# Single mutations in a minibinder against cytochrome b-c1 complex subunit 7

Target, cytochrome b-c1 complex subunit 7: MALLRLGNRLWLNFCKSYQASVVSSLNQYGLKYDDIKVEDEDYQKALSRMSPEELQLRARRFKRAFDIDVKRKYLPEDLQKLQQPLEPYATKLIDDAKERRIEREILNTYN

Starting binder: NPFEVFFFLLKKYPNRLFQLIIKIYFFPFLQKKEEEDDDDEASEEEIEEFLEKAFKIFLIIKKFQ

Co-folded model of the target and the binder:
Amino acid sequence: MALLRLGNRLWLNFCKSYQASVVSSLNQYGLKYDDIKVEDEDYQKALSRMSPEELQLRARRFKRAFDIDVKRKYLPEDLQKLQQPLEPYATKLIDDAKERRIEREILNTYN
Amino acid sequence: NPFEVFFFLLKKYPNRLFQLIIKIYFFPFLQKKEEEDDDDEASEEEIEEFLEKAFKIFLIIKKFQ
């Protein structure tokens, strides 16, 4: 019991350190976590319902990230500090699309 | 050992941006194995599905070049 609890504490600390490493890397490329979600049916629907402005910002983040990667550089440190990589922008739209898809599937089953 | 798989993938795919994508997707894979309380090693099929998703995302980012 005590060893399992100690193991869980070590795992929790590892998870926090790993997540911090991921956030640091996202900042280095100017990417958001929501940029890199799996493209499934719900995500594709969410993208189709995003404003043209948000889609353009997403495209600019991708172009910049790939350019930085090719040039083997990072975003300037002052710009890295301004990034909000964990700010969600697609999550609600994904959840809404998933909810509507599930409702359709339920109604089709009973009809 | 899931960490051995992780380091193997990083050695096989040295591109920095792709390694970030691997890091992001490998962590949920580890959490899934921990939550299932499953000692089974990752199957080749599970690893291939993981890599396919990671490659798809990388190609999407490259498309905007």

All structures and effects on binding are a computational model's best estimates, and none was measured.

## Binder helix 1 and the start of helix 2

Carrying R16→E, the binder was predicted in trial 1 to attach as firmly as its parent, the starting design. Early in helix 2, arginine had hydrogen-bonded to target Y29 and the K73 backbone while lying against Y29, R72 and Y74. Glutamate hydrogen-bonded to Y29 and Y74 instead, which may have compensated for the lost contacts. The parent was kept.

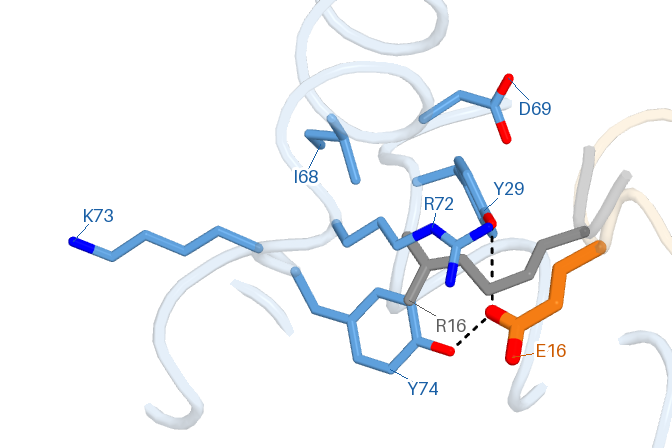
R16→E near target Y29, R72, K73 and Y74, with the old side chain in gray, the new one in orange and target residues in blue. Only one of the repeated predictions is pictured each time, with dashes for its possible hydrogen bonds; only those that persist from model to model count as bonds in the text.

Trial 2 introduced F6→H in helix 1, and the computed outcome was a large decline in binding. Phenylalanine had rested against target Y18, whereas the histidine variant could not be placed reliably on the target. A smaller, more polar ring probably supplied too little hydrophobic surface.

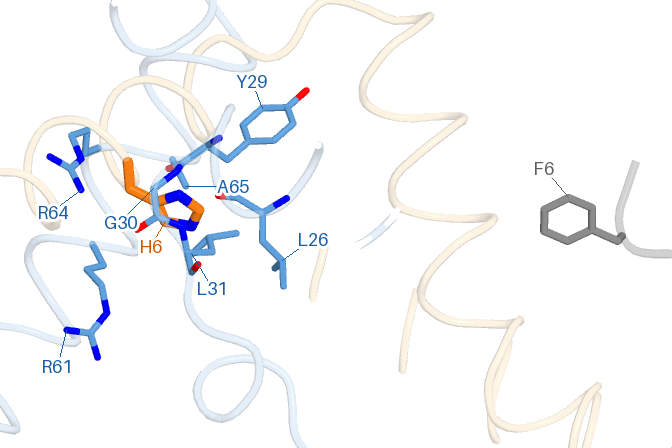
F6→H, with the variant laid onto the parent's pose, near target L26, Y29, L31 and R61.

L20→E was modeled in trial 3 and appeared to impair binding severely. This helix 2 leucine had sat against target S25 and L26, and with glutamate the complex had no dependable arrangement. Shielding a carboxylate from water beside a hydrocarbon side chain is costly, which could explain the loss.

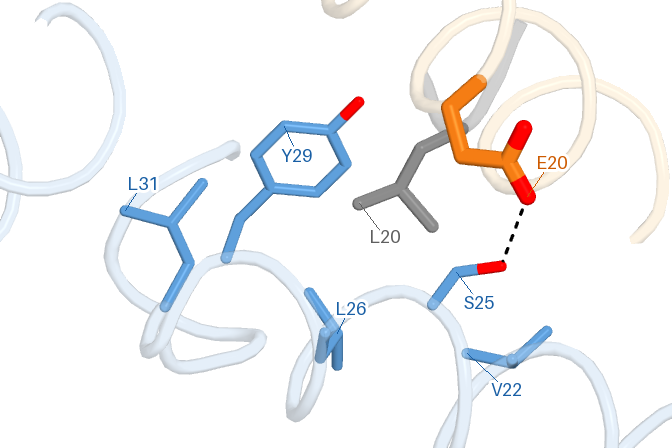
L20→E beside target V22, S25 and L26.

In trial 4, the binder bearing L17→V was expected to engage the target far less tightly than the parent. Leucine had contacted target Y29, F66 and D69, and its backbone had hydrogen-bonded to D69. The variant's placement was uncertain, but valine is shorter and less suited to a helix, so it may have disturbed both the packing and the backbone.

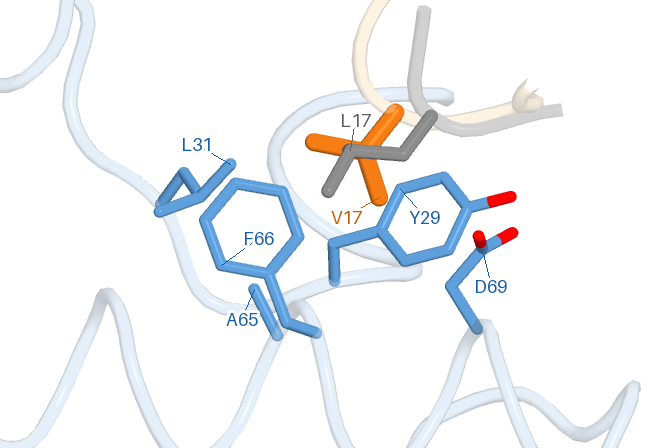
L17→V among target Y29, F66 and D69.

## Binder helix 3 and the N-terminus

With F64→Y, in trial 5, the binder was predicted to attach more firmly. Near the end of helix 3, tyrosine preserved the ring's contacts with target A59, F62 and K63 and added a hydrogen bond to target R58. Binder L30 also came against target F14. The hydroxyl plausibly helped this parent by reaching a polar partner at no cost in packing. The variant became the new parent.

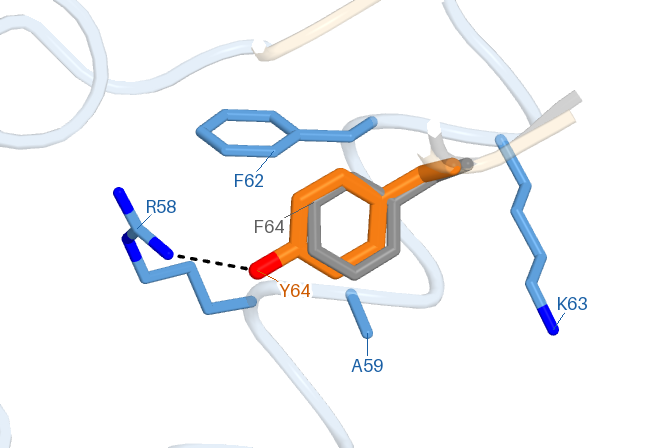
F64→Y beside target R58, A59, F62 and K63.

Trial 6 made the same exchange earlier in helix 3, F58→Y, with essentially no change in computed binding. Phenylalanine had only grazed target F66. Tyrosine lay against it more fully, but its hydroxyl found no hydrogen-bonding partner on the target, and the mutation was not retained.

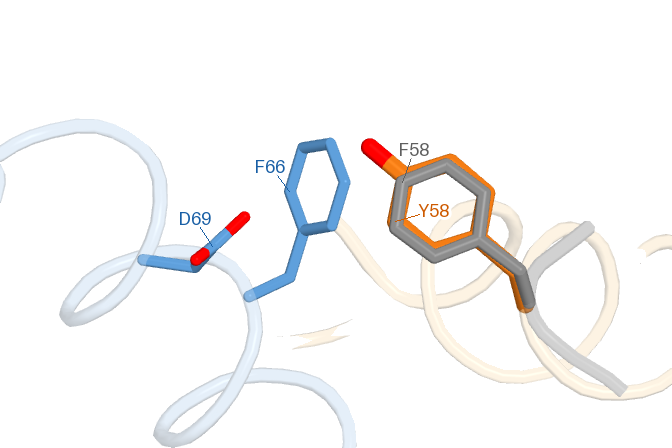
F58→Y near target F66 and D69.

Modeling N1→S in trial 7 suggested that binding was unaffected. Neither residue made lasting contact with the target from the binder's N-terminus. A hydrogen bond from binder Y25 to the target K37 backbone disappeared at no evident cost, and the parent was kept.

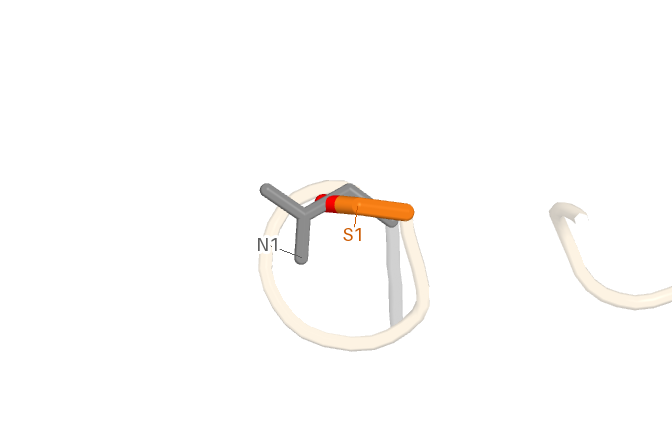
N1→S, with no target residue close enough to be drawn.

## Along binder helix 2

The R16→P binder of trial 8 was predicted to engage the target about as tightly as the parent. In this parent arginine simply lay against target Y29. Proline touched R72 instead, and binder L20 gained contact with target V22. Proline is often accommodated in the first turn of a helix, which may explain the tolerance. It was not carried forward.

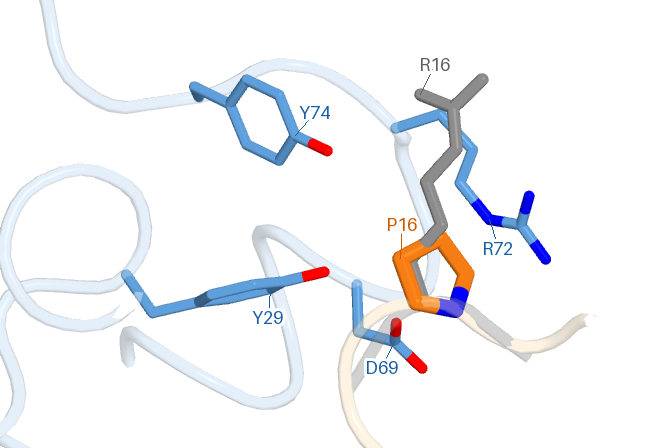
R16→P near target Y29, R72 and Y74.

Carrying F27→P, the binder in trial 9 was expected to attach much less firmly. Phenylalanine had covered target C15 and Y18, and the proline variant yielded no trustworthy complex. This far into helix 2, proline would likely distort the backbone as well as remove a broad aromatic contact.

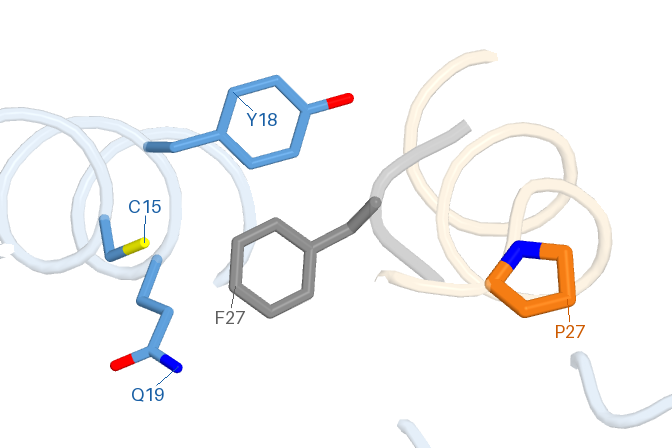
F27→P, with the variant laid onto the parent's pose, near target C15, Y18 and Q19.

## The target-facing side of binder helix 3

The mutation in trial 10 was K62→L, and the predicted result was a decline in binding. Lysine had lain against target F66, while the position of the leucine variant remained unresolved. Leucine would ordinarily suit an aromatic neighbor, so this contact alone did not explain the result.

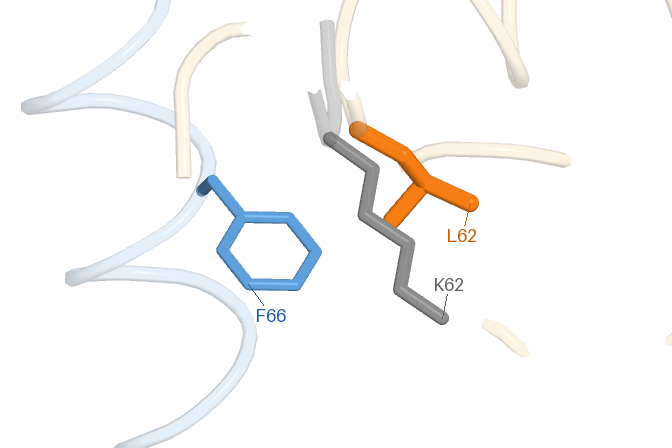
K62→L beside target F66.

I61→V, modeled in trial 11, appeared to weaken binding greatly. Isoleucine had fitted against target F62, and the valine variant had no well-defined binding mode. Because valine keeps the branching but is a carbon shorter, the result suggested a close hydrophobic fit that depended on reach.

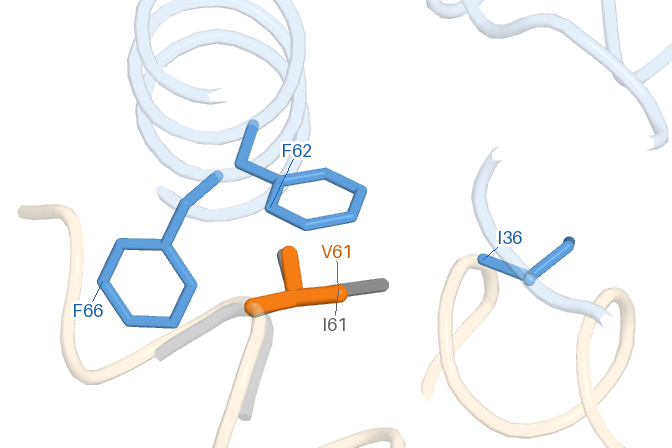
I61→V among target I36, F62 and F66.

In trial 12, the binder bearing I57→K was predicted to engage the target far more tightly than the parent. Isoleucine had rested on target I36, K37 and V38. Lysine kept the I36 contact, hydrogen-bonded to the backbone of D35 and K37, and formed a salt bridge with E39. Its hydrocarbon stem and charged tip thus seemed to satisfy both the nonpolar and polar parts of this site, outweighing the nearby positive charge of target R58.

Elsewhere, binder F6, L20 and F27 gained contacts with target F14, V22 and W11, respectively, while binder Y25 lost its hydrogen bonds to the target K37 and V38 backbone. The variant, carrying I57→K/F64→Y, became the parent.

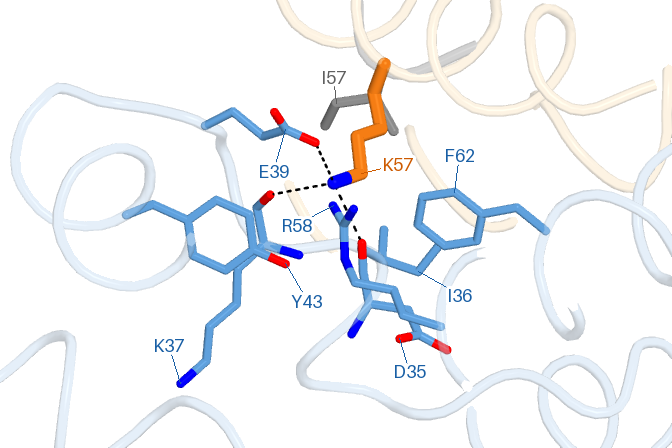
I57→K near target D35, I36, K37, E39 and R58.

## Contacts with the target's helical surfaces

With L20→Q, in trial 13, the binder was predicted to attach much less firmly. Leucine had spanned target V22, S25 and L26, whereas glutamine contacted only S25, to which it hydrogen-bonded. Binder R16 and K23 formed new hydrogen bonds, but binder F3 and F6 lost contact with target W11 and F14, respectively. Since neutral glutamine fared poorly, as glutamate had, the likely common cause was the loss of hydrophobic packing.

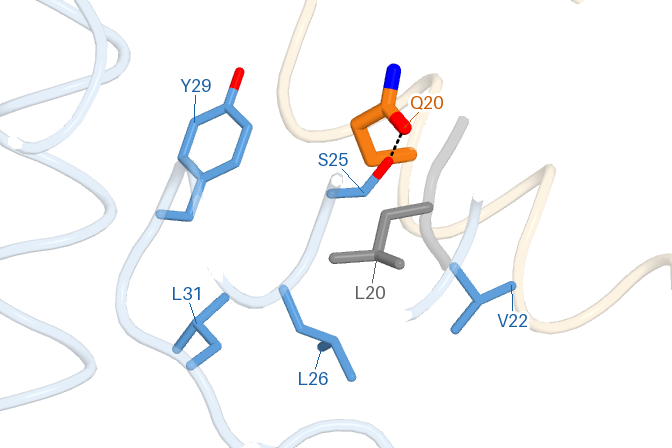
L20→Q beside target V22, S25 and L26.

Trial 14 tested the reversion Y64→F, and computed binding was about unchanged. The ring still contacted target A59, F62 and K63, although the hydrogen bond to target R58 was gone. The hydroxyl that had helped earlier seemed dispensable here, perhaps because binder K57 now secured helix 3. The parent kept its tyrosine.

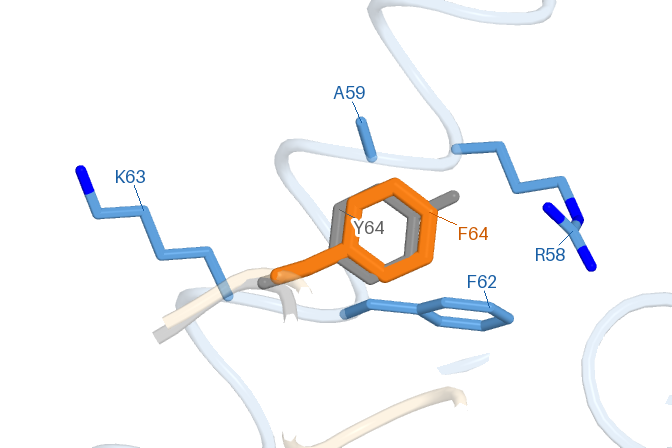
Y64→F beside target R58, A59, F62 and K63.

N15→Y was modeled in trial 15 and appeared to impair binding. In the loop before helix 2, asparagine had hydrogen-bonded to target D69. Tyrosine instead lay against target F66 and D69, and binder R16 took up a salt bridge and a backbone hydrogen bond with D69. However, binder F3 lost target W11 and F14, and binder F6 also lost F14. The bulky ring may have shifted the binder, trading helix 1 contacts for local ones.

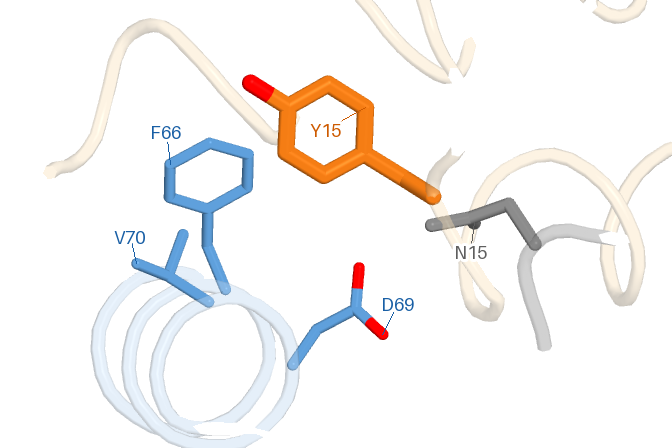
N15→Y near target F66, D69 and V70.

The F27→L binder of trial 16 was expected to engage the target less tightly than the parent. Phenylalanine had reached target W11, F14, C15 and Y18, but leucine reached only Y18. Binder F6 and L30 also lost target F14, and binder L20 lost target V22. Leucine suits a helix, so together with the proline result this pointed to a need for the ring's breadth.

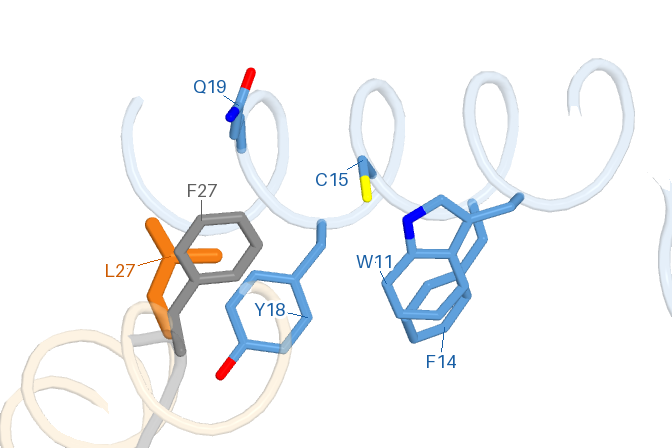
F27→L among target W11, F14, C15 and Y18.

## Target loops and the W11 patch

Carrying R16→M, the binder in trial 17 was predicted to attach less firmly. Arginine had hydrogen-bonded to target Y29 and the K73 backbone and contacted Y29, R72 and Y74. Methionine merely brushed Y29, D69, R72 and Y74. The glutamate and proline tolerated in earlier parents had each made a definite contact, so the difficulty may have been methionine's loose fit more than its lack of charge.

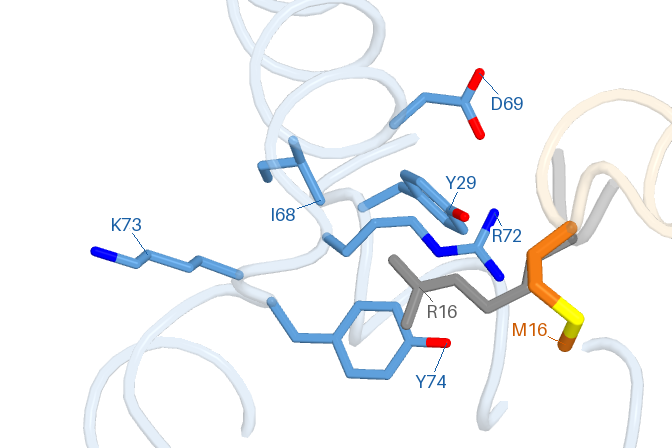
R16→M near target Y29, D69, R72 and Y74.

Trial 18 introduced K57→A, and the computed outcome was a large decline in binding. Alanine made no persistent target contact, giving up the packing on target I36, the hydrogen bonds to the D35 and K37 backbone, and the salt bridge with E39. Binder Y64 also lost its hydrogen bond to target R58, and new contacts by binder L20, Y25 and I60 did not compensate. This supported the inference that lysine had helped through its own interactions, beyond simply displacing isoleucine.

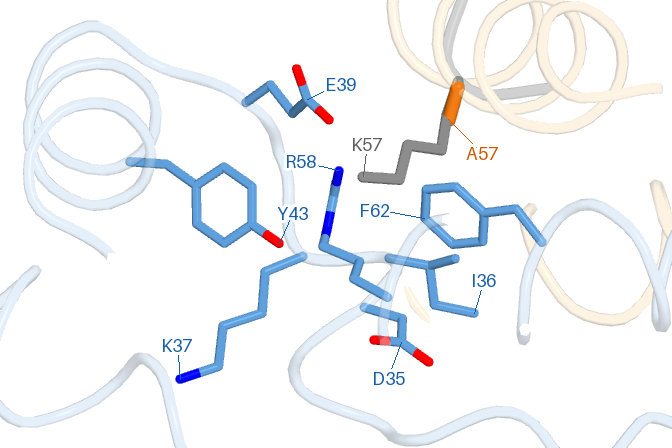
K57→A near target D35, I36, K37 and E39.

E34→V, modeled in trial 19, appeared to leave binding unaffected. Both side chains lay against target W11 from the far end of helix 2, suggesting that this contact did not depend on charge. The backbone of binder K23 lost a hydrogen bond to target Y18 without apparent penalty, and the parent was kept.

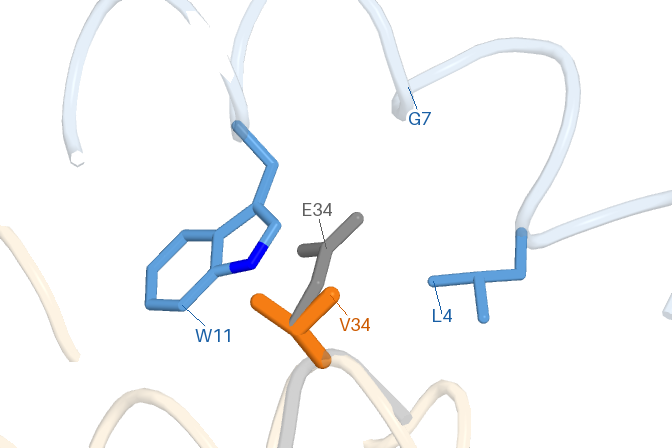
E34→V near target L4, G7 and W11.

## The resulting interface

The best design carried I57→K/F64→Y. It was predicted to bind far better than the starting design, and its interface was modeled with confidence.

Final binder: NPFEVFFFLLKKYPNRLFQLIIKIYFFPFLQKKEEEDDDDEASEEEIEEFLEKAFKKFLIIKKYQ

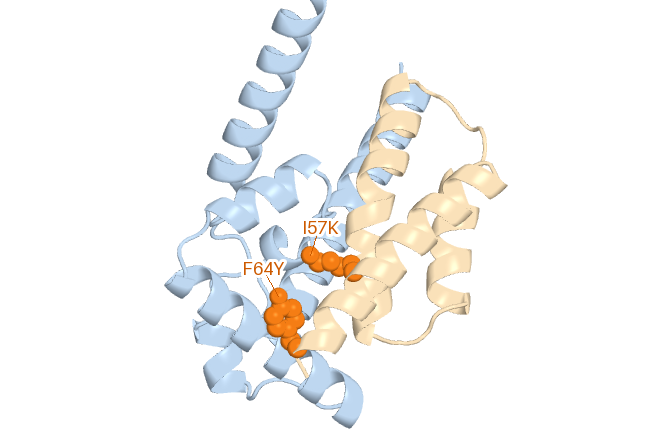
The whole final complex, with the target in pale blue, the binder in pale orange and the side chains of K57 and Y64 as orange spheres.

The predictions favored well-fitted hydrophobic side chains across most of this interface. These were phenylalanines at binder positions 6 and 27 against the target's W11–Y18 patch, leucine at 20 against target V22, S25 and L26, leucine at 17 beside target Y29 and D69, and isoleucine at 61 against target F62. Binder F3, I21, I24 and Y25 also made contacts but were not varied.

Among polar contacts, the clearest predicted gain came from lysine at binder position 57, long enough to cross target I36 and reach E39 and the neighboring backbone. Asparagine was preferred to tyrosine at binder position 15, opposite target D69, and lysine to leucine at 62. Either aromatic ring served at 64 once K57 was present. Positions 1, 34 and 58 accepted the replacements tried, and 16 accepted glutamate or proline, though methionine was disfavored.

Above all, the predictions argued against shortening the fitted side chains at binder positions 17, 57 and 61, adding polarity at 6 or 20, and replacing the ring at 27, especially with proline.